The surface that the binder covers on this bacterial DUF2087 domain-containing protein is built from helices and a short stretch of loop. It offers a small hydrophobic patch, exposed backbone that can form hydrogen bonds, and a border of glutamates and lysines.

Target sequence: MSKINVDEFEKRLEALCLKKGGRGLPRKRQDQHILFKSIALILEPHRDYSESELNEVLKQWLAKIGQKIEIDHVTLRRHLVDEGYISRDRAGMLYKVNDAKMADLFEPETNAINPAKVIEKALKRKEQKKRQYLNRTKRN

The binder is a helical minibinder of 75 residues, and it begins as: GMEAYRAELEAFARRAEALFKEIGKDTKEVRQFKTTYRLLVRNSKDAESLAEMEQLRQQWLEFLAEFEAYVAANS

Predicted structure:
């Protein structure tokens, strides 16, 4: 059972986040897990989040990383709980990162990835390519 | 300030390089430490704010604590 390594994670994250896809989460389970991991990576480990604090992180993720993914933050939060990336306490008041699922699916080195920077750099490369193409066609 | 953080992060990178030389092995665990090291160096070059720098400082400290313990146990 091969775990997802750094190169696979970054490549798939870029592919999923830079192109318009269908509505909602991608169809492939591995791709869904790539997105969920990238959300977990922007949460502080060992920190308890209120629902409102967690919602703000999810909105930030949607604005910076998941711009092209058509899902609301409430639905996204439910998926994260259901898939085991965040856990809710017994009272349903606090949320925190749950490492068990990620340890099963991802190589530990992926924990050092900064997903916002991965996407920021990928968007800059895409914009540069687009400008180069448009400049070439304007000569004609 | 940003200059003080940059100097501290560079010192962490030099410490990690010394540890790689000390252990001198090419095991799976050492390769995992190398991959994490390369990401931390990249993140250090990419950081643009004091908040990012403080988060990186904590990540480096955790990484070095783990790697130092590994080297001590395997030297």
């Amino acid at each position: 059972m091969s775990k997802i390594n750094v190169d696979e994670f970054e490549k798939r994250l870029e592919a999923l986040c830079l192109k318009k896809g269908g509505r909602g989460l991608p169809r492939k389970r591995q791709d869904q897990h790539i997105l969920f991991k990238s959300i977990a990576l922007i949460l502080e480990p060992h920190r308890d989040y209120s629902e409102s604090e967690l919602n703000e992180v999810l909105k930030q993720w949607l604005a910076k990383i998941g711009q092209k993914i058509e899902i609301d933050h409430v639905t996204l939060r439910r998926h994260l709980v259901d898939e085991g990336y965040i856990s809710r306490d017994r009272a349903g008041m606090l949320y925190k990162v749950n490492d068990a699922k990620m340890a099963d699916l991802f190589e530990p080195e992926t924990n050092a990835i900064n997903p916002a920077k991965v996407i920021e750099k990928a968007l800059k490369r895409k914009e540069q390519k687009k400008r180069q193409y448009l400049n070439r066609t304007k000569r004609n | 300030g940003m200059e003080a953080y940059r100097a501290e992060l560079e010192a962490f990178a030099r410490r990690a390089e010394a540890l790689f030389k000390e252990i001198g092995k090419d095991t799976k665990e050492v390769r995992q430490f190398k991959t994490t090291y390369r990401l931390l160096v990249r993140n250090s070059k990419d950081a643009e704010s004091l908040a990012e720098m403080e988060q990186l400082r904590q990540q480096w400290l955790e990484f070095l604590a783990e790697f130092e313990a590994y080297v001590a146990a395997n030297s």

All the structures and effects on binding described here are inferred by computation, and none is measured.

The binder's second helix supplies most of the interface. Its Q32 and T35 rest against target E109, L39 lies on target V6 and A112, and N43 hydrogen-bonds to the backbone of that alanine. Salt bridges join binder R42 to target E10, binder D46 to target K121, and binder E48 and E52 to target K117. Each mutant is made from the incumbent, the best design so far, and is compared with it. A change is carried forward only if its mutant becomes the incumbent.

The first mutant, Q32E, is a far poorer predicted binder. The glutamine lies against target E109, whereas with glutamate the binder has no reliable placement on the target. The two side chains are nearly the same shape, so the likely cause is the new negative charge beside an acidic target residue.

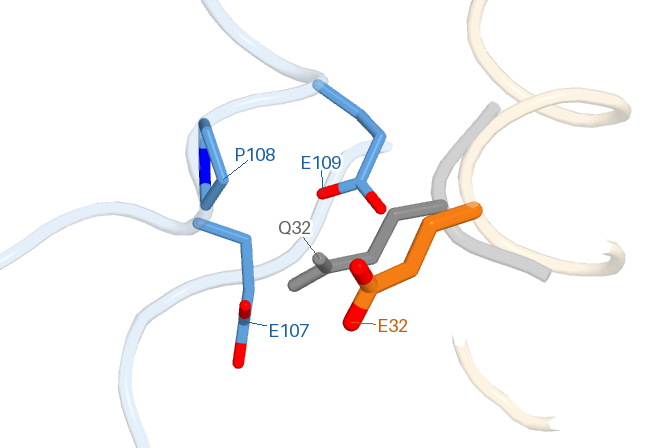
Q32E is shown near target E107, P108 and E109, with the old side chain in gray, the new one in orange and the target's residues in blue. Each close-up shows one of several predicted models, with close polar atoms joined by dashes; the text counts only contacts that most of the models share.

T36V, a turn further along the second helix, is expected to enhance affinity. Threonine only grazes target E109 and A112, while valine settles against E109. Replacing a hydroxyl with a methyl keeps the branched shape and probably suits the nonpolar stem of the glutamate, since even a charged residue offers carbon to pack against. This mutant becomes the incumbent.

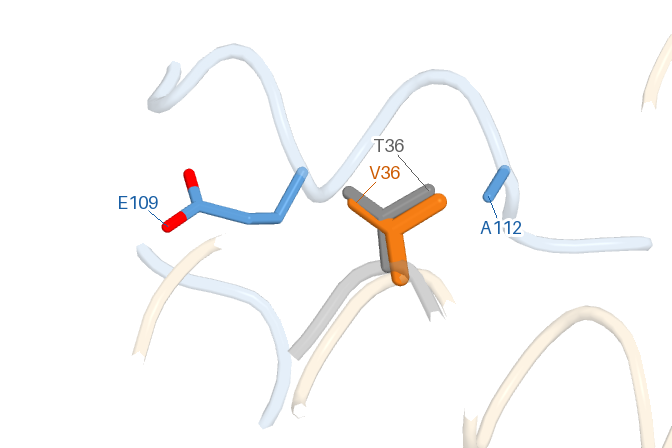
T36V is shown with target E109 and A112.

With Q32H, L39F and E52L together, the modelled interaction gets much weaker. In the incumbent, Q32 meets target E109, L39 covers target V6 and A112, and E52, in the third helix, now only brushes target K117. No convincing complex emerges for the mutant. Phenylalanine may be too bulky for the leucine's place, but the three effects cannot be separated.

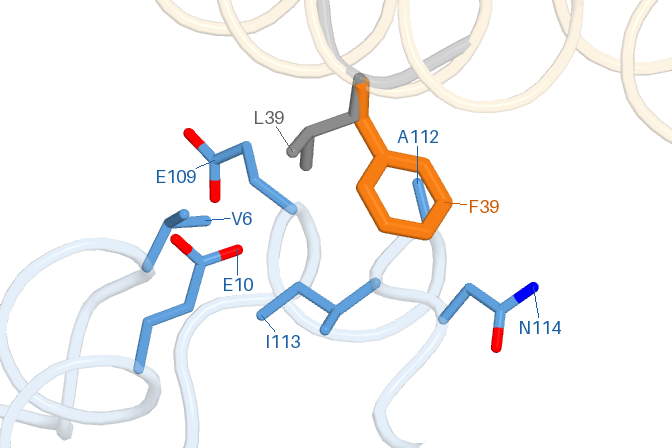
L39F is overlaid on the incumbent's pose, among target V6, E10, E109 and A112.

D46E, in the second helix, is expected to reduce affinity. Both acids make a backbone hydrogen bond with target K117 and a salt bridge with target K121, but the packing shifts from K117 to K121. As the charge is unchanged, the shorter aspartate seems simply to fit better between these lysines.

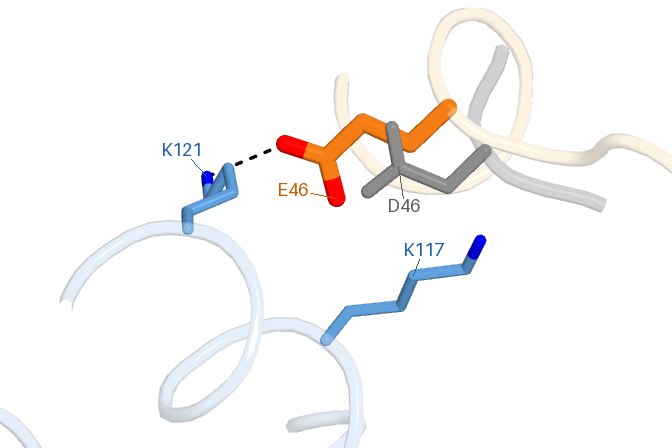
D46E is shown with target K117 and K121.

Combining Q32P, L39Y and D46L gives a much poorer predicted binder. The original residues engage target E109, the hydrophobic patch and the lysines, respectively, and the mutant's position on the target is uncertain. Each change is suspect: proline disrupts helices, tyrosine brings a large ring and a hydroxyl to the patch, and leucine cannot form a salt bridge with target K121.

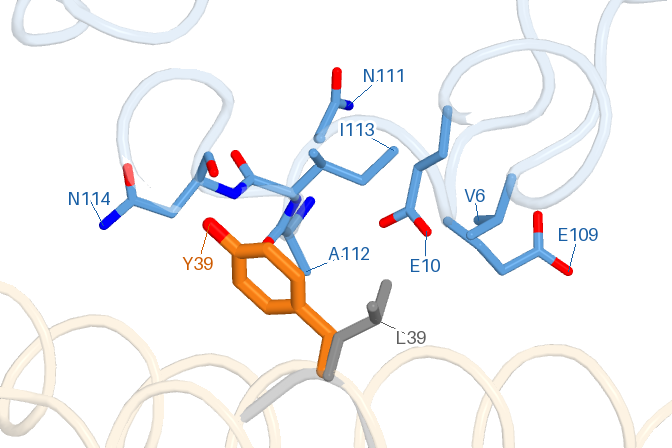
L39Y is superimposed on the incumbent's pose, near target V6, E10, A112 and I113.

The mutant carrying L39N, R42K and N43S is expected to reduce affinity greatly. It alters the residues that meet target V6, E10 and A112, and it yields no dependable bound arrangement. Asparagine is polar where leucine is oily, and lysine and serine may fall short of the partners that arginine and asparagine reach. Any of these could contribute.

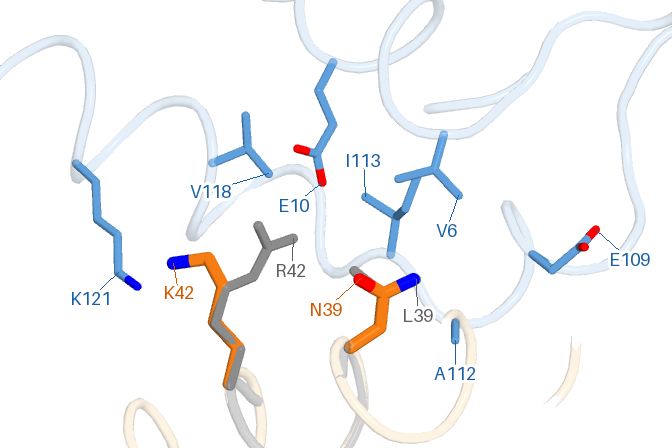
L39N and R42K are placed on the incumbent's pose, with target V6, E10, A112 and K121.

When R42I, E48A and E52Y are made together, the modelled interaction becomes far weaker. In the incumbent, R42 pairs with target E10 and the loop residue E48 with target K117, which E52 scarcely reaches. The mutant cannot be placed with confidence. Losing the charges needed for those salt bridges is a plausible reason, although no single change can be blamed.

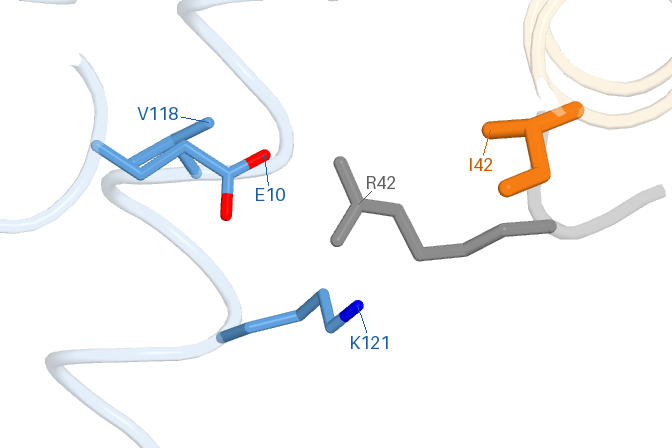
R42I is shown with target E10, V118 and K121.

L39E on its own makes a far poorer predicted binder. Leucine's contact with target V6 and A112 gives way to a complex with no well-defined geometry. A carboxylate is costly to strip of water against nonpolar side chains, and nearby target E10 and E109 may repel it as well.

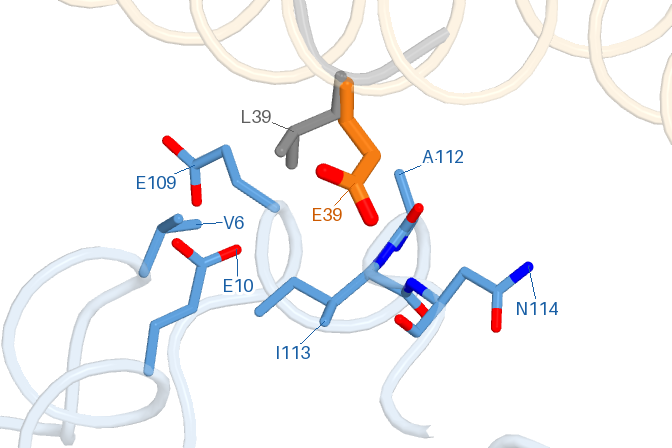
L39E is overlaid on the incumbent's pose, beside target V6, E10, E109 and A112.

Q32Y, R42K and N43Q together leave the modelled interaction much weaker. The incumbent uses these positions to touch target E109, pair with target E10 and hydrogen-bond to the backbone of target A112, while the mutant finds no trustworthy fit. Lysine keeps the charge and glutamine the amide, but both alter the reach, and tyrosine adds bulk. Which of these matters most remains open.

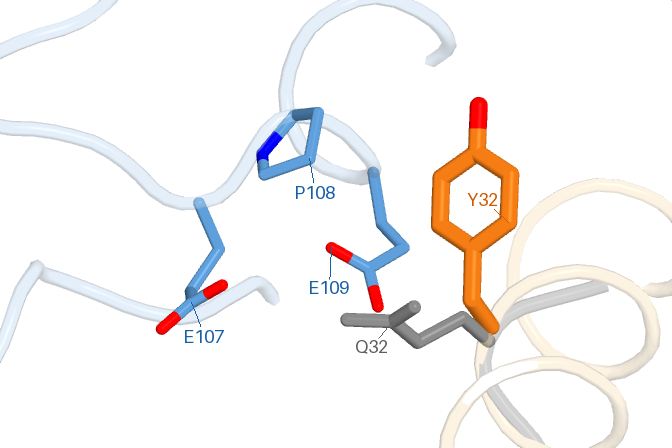
Q32Y is shown near target E107, P108 and E109.

E48Y, in the loop after the second helix, is expected to reduce affinity sharply. Glutamate forms a salt bridge with target K117, but tyrosine makes only glancing contact with it, and the packing of binder D46 also moves from target K117 to K121. The pairing with K117 appears to be worth much more than relief from the like charge of nearby target E120.

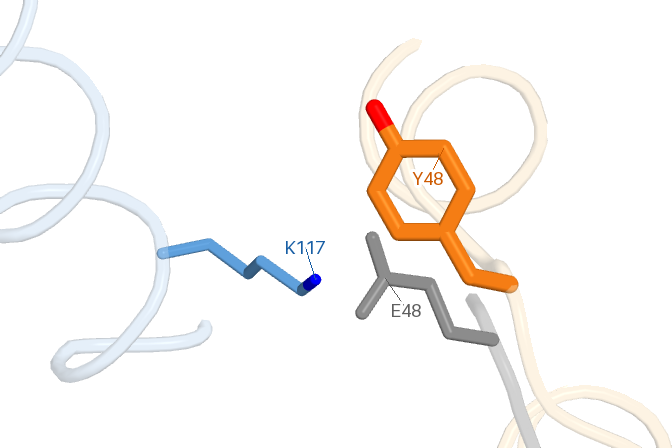
E48Y is shown with target K117.

The L39K mutant is a much poorer predicted binder. Leucine covers target V6 and A112, whereas lysine leaves the binder's location in doubt. Since positive and negative side chains both fare badly here, the shared problem is probably a charge of either sign on the hydrophobic patch.

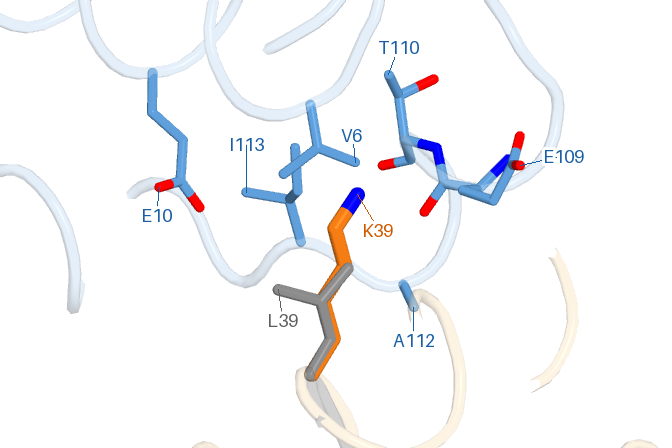
L39K is laid onto the incumbent's pose, among target V6, E10, E109 and A112.

With Q32D, the modelled interaction gets far weaker. Aspartate still rests against target E109, as glutamine does, but it holds a negative charge close to that residue's own. Together with Q32E, this suggests that repulsion penalizes an acid of either length at this position.

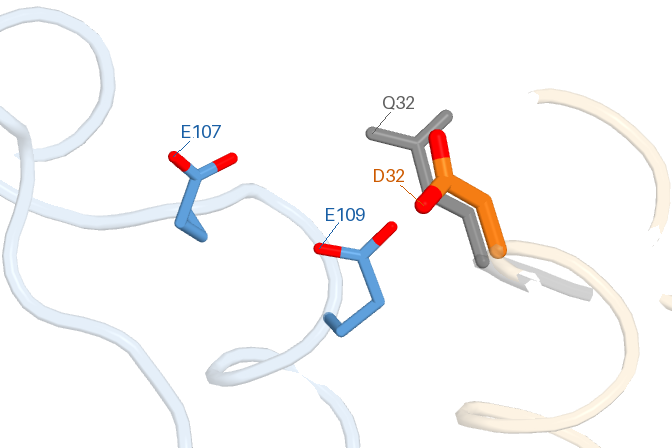
Q32D is shown with target E107 and E109.

Q32N is expected to reduce affinity, though less severely than the acids. Asparagine keeps glutamine's packing against target E109 and adds a hydrogen bond to it, so the contacts do not explain the loss. An extra hydrogen bond need not be a net gain, because both partners must give up bonds to water to make it.

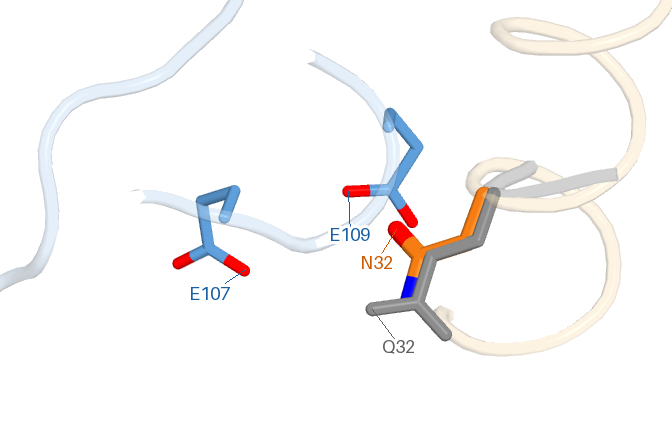
Q32N is shown beside target E107 and E109.

A7R, L56A and F63Y together give a better predicted binder. Position 7 is in the binder's first helix and the other two are in its third, and none has a lasting contact with the target before or after. The gain may be indirect, perhaps through the way the helices sit together, but the interface does not explain it and no one change can take the credit. This mutant becomes the incumbent, adding all three changes to T36V.

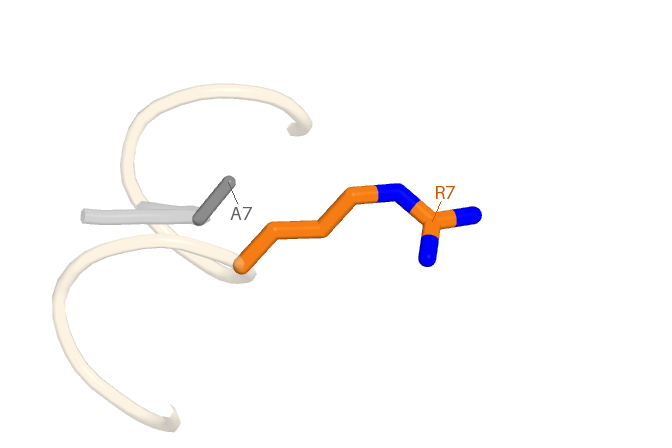
A7R is shown with no target residue near enough to be drawn.

The combination of Q32H, L39R and R42Y is expected to reduce affinity greatly. The incumbent's contacts with target E109, V6, A112 and E10 give way to an unresolved binding arrangement. Arginine brings charge to the hydrophobic patch, and tyrosine cannot replace the salt bridge to E10. The result fits the other charged changes at position 39, though it does not isolate a cause.

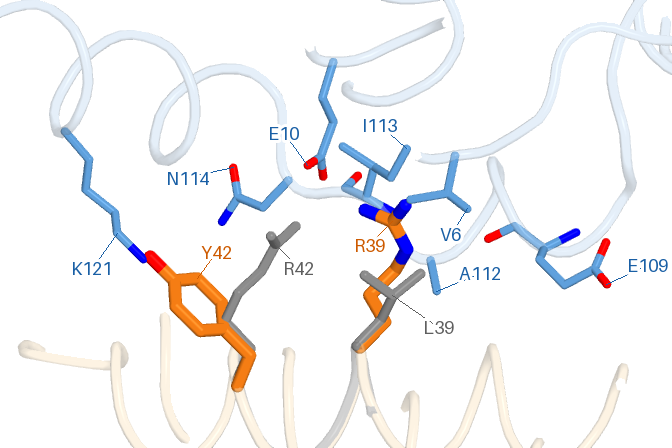
L39R and R42Y are overlaid on the incumbent's pose, with target V6, E10, A112 and K121.

With Q32S, the modelled interaction gets stronger. Serine keeps the packing that glutamine makes against target E109 and gains a hydrogen bond to it. Asparagine also bonds to E109 yet fares worse than glutamine, so the bond alone cannot be the reason. A small, neutral hydroxyl may make it with less crowding or strain. This mutant becomes the incumbent.

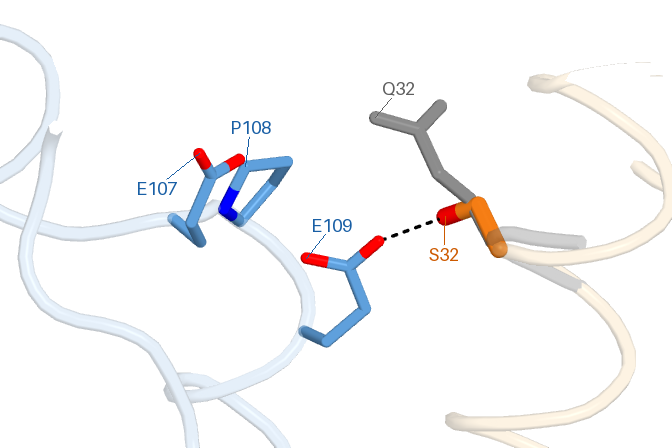
Q32S is shown near target E107, P108 and E109.

L40Y, in the second helix, yields a poorer predicted binder. Leucine hardly reaches target A112, while tyrosine lies against it. The added contact does not account for the result, although the larger ring might disturb the fit of its neighbours.

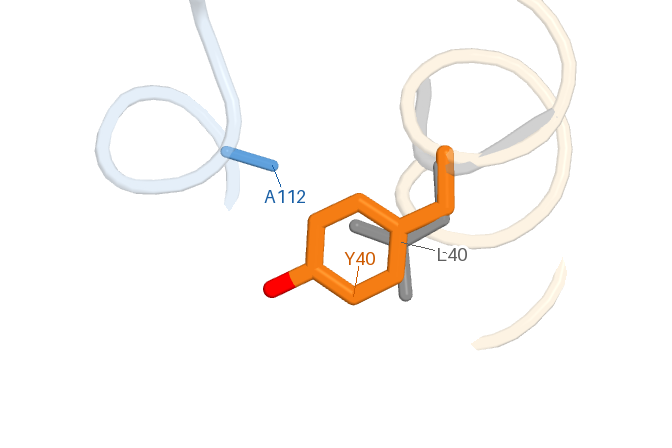
L40Y is shown with target A112.

N43V is expected to reduce affinity by a wide margin. Asparagine hydrogen-bonds to the backbone of target A112, and with valine no credible complex forms in the model. Valine's side chain has no polar group, so it probably leaves that backbone without a partner, and its branched shape may also fit poorly.

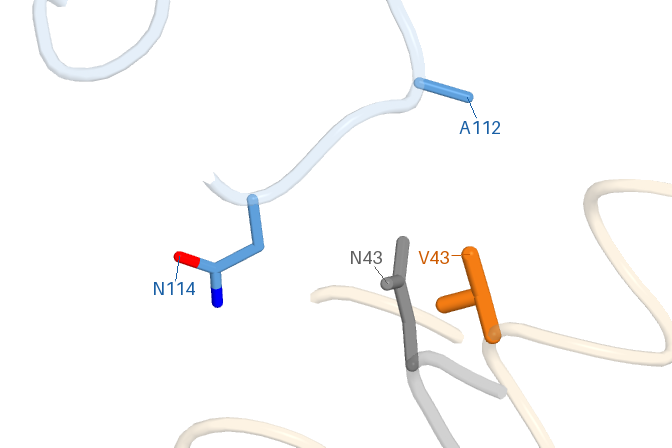
N43V is shown with target A112 and N114.

When L39N is made alone, the modelled interaction becomes far weaker. Leucine sits on target V6 and A112, whereas the asparagine mutant has no secure position. Asparagine is neutral and fairly close to leucine in size, which suggests that avoiding charge is not enough and that the patch needs a hydrophobic partner.

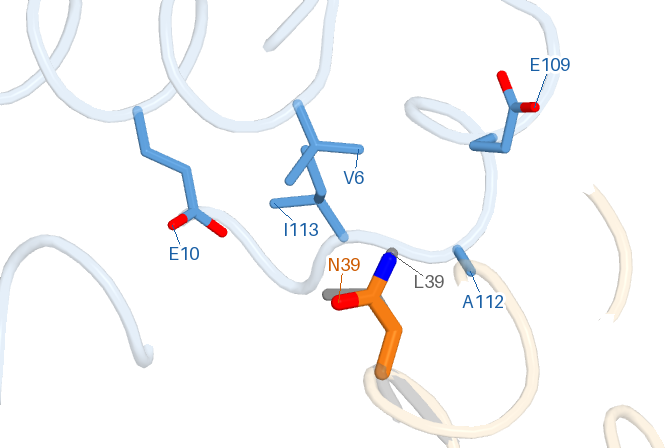
L39N is superimposed on the incumbent's pose, near target V6, E10, E109 and A112.

The best design overall carries A7R, Q32S, T36V, L56A and F63Y. It is a far better predicted binder than the starting design, and its interface is modelled with confidence.

Final sequence: GMEAYRRELEAFARRAEALFKEIGKDTKEVRSFKTVYRLLVRNSKDAESLAEMEQARQQWLEYLAEFEAYVAANS

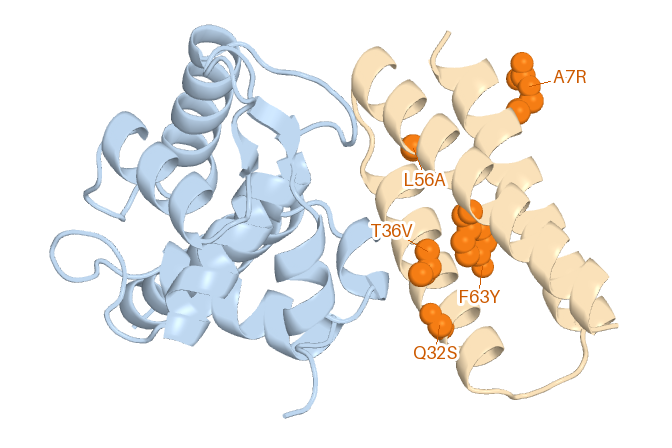
The whole final complex is shown with the target in pale blue, the binder in pale orange and the side chains that differ from the start as orange spheres.

Against this target, the predictions favor a binder helix with leucine at position 39 to cover target V6 and A112, and asparagine at 43 to bond with the backbone of A112. Charged or polar side chains at 39 and valine at 43 are strongly disfavored. Aromatic rings at 39 also fare badly, though they appear only alongside other changes. Around target E109, the preference is for a small, neutral serine at binder position 32 and a nonpolar valine at 36, next to the unchanged T35. Acids at 32 are especially to be avoided, and asparagine there or tyrosine at 40 carries a smaller cost.

At the charged border, the predictions favor acids facing the target's lysines: a short aspartate at binder position 46 for target K121, and a glutamate at 48 for target K117. The best design also pairs binder R42 with target E10 and binder E52 with target K117, although neither binder residue is ever changed alone. Away from the interface, binder R7, A56 and Y63 are favored as a group.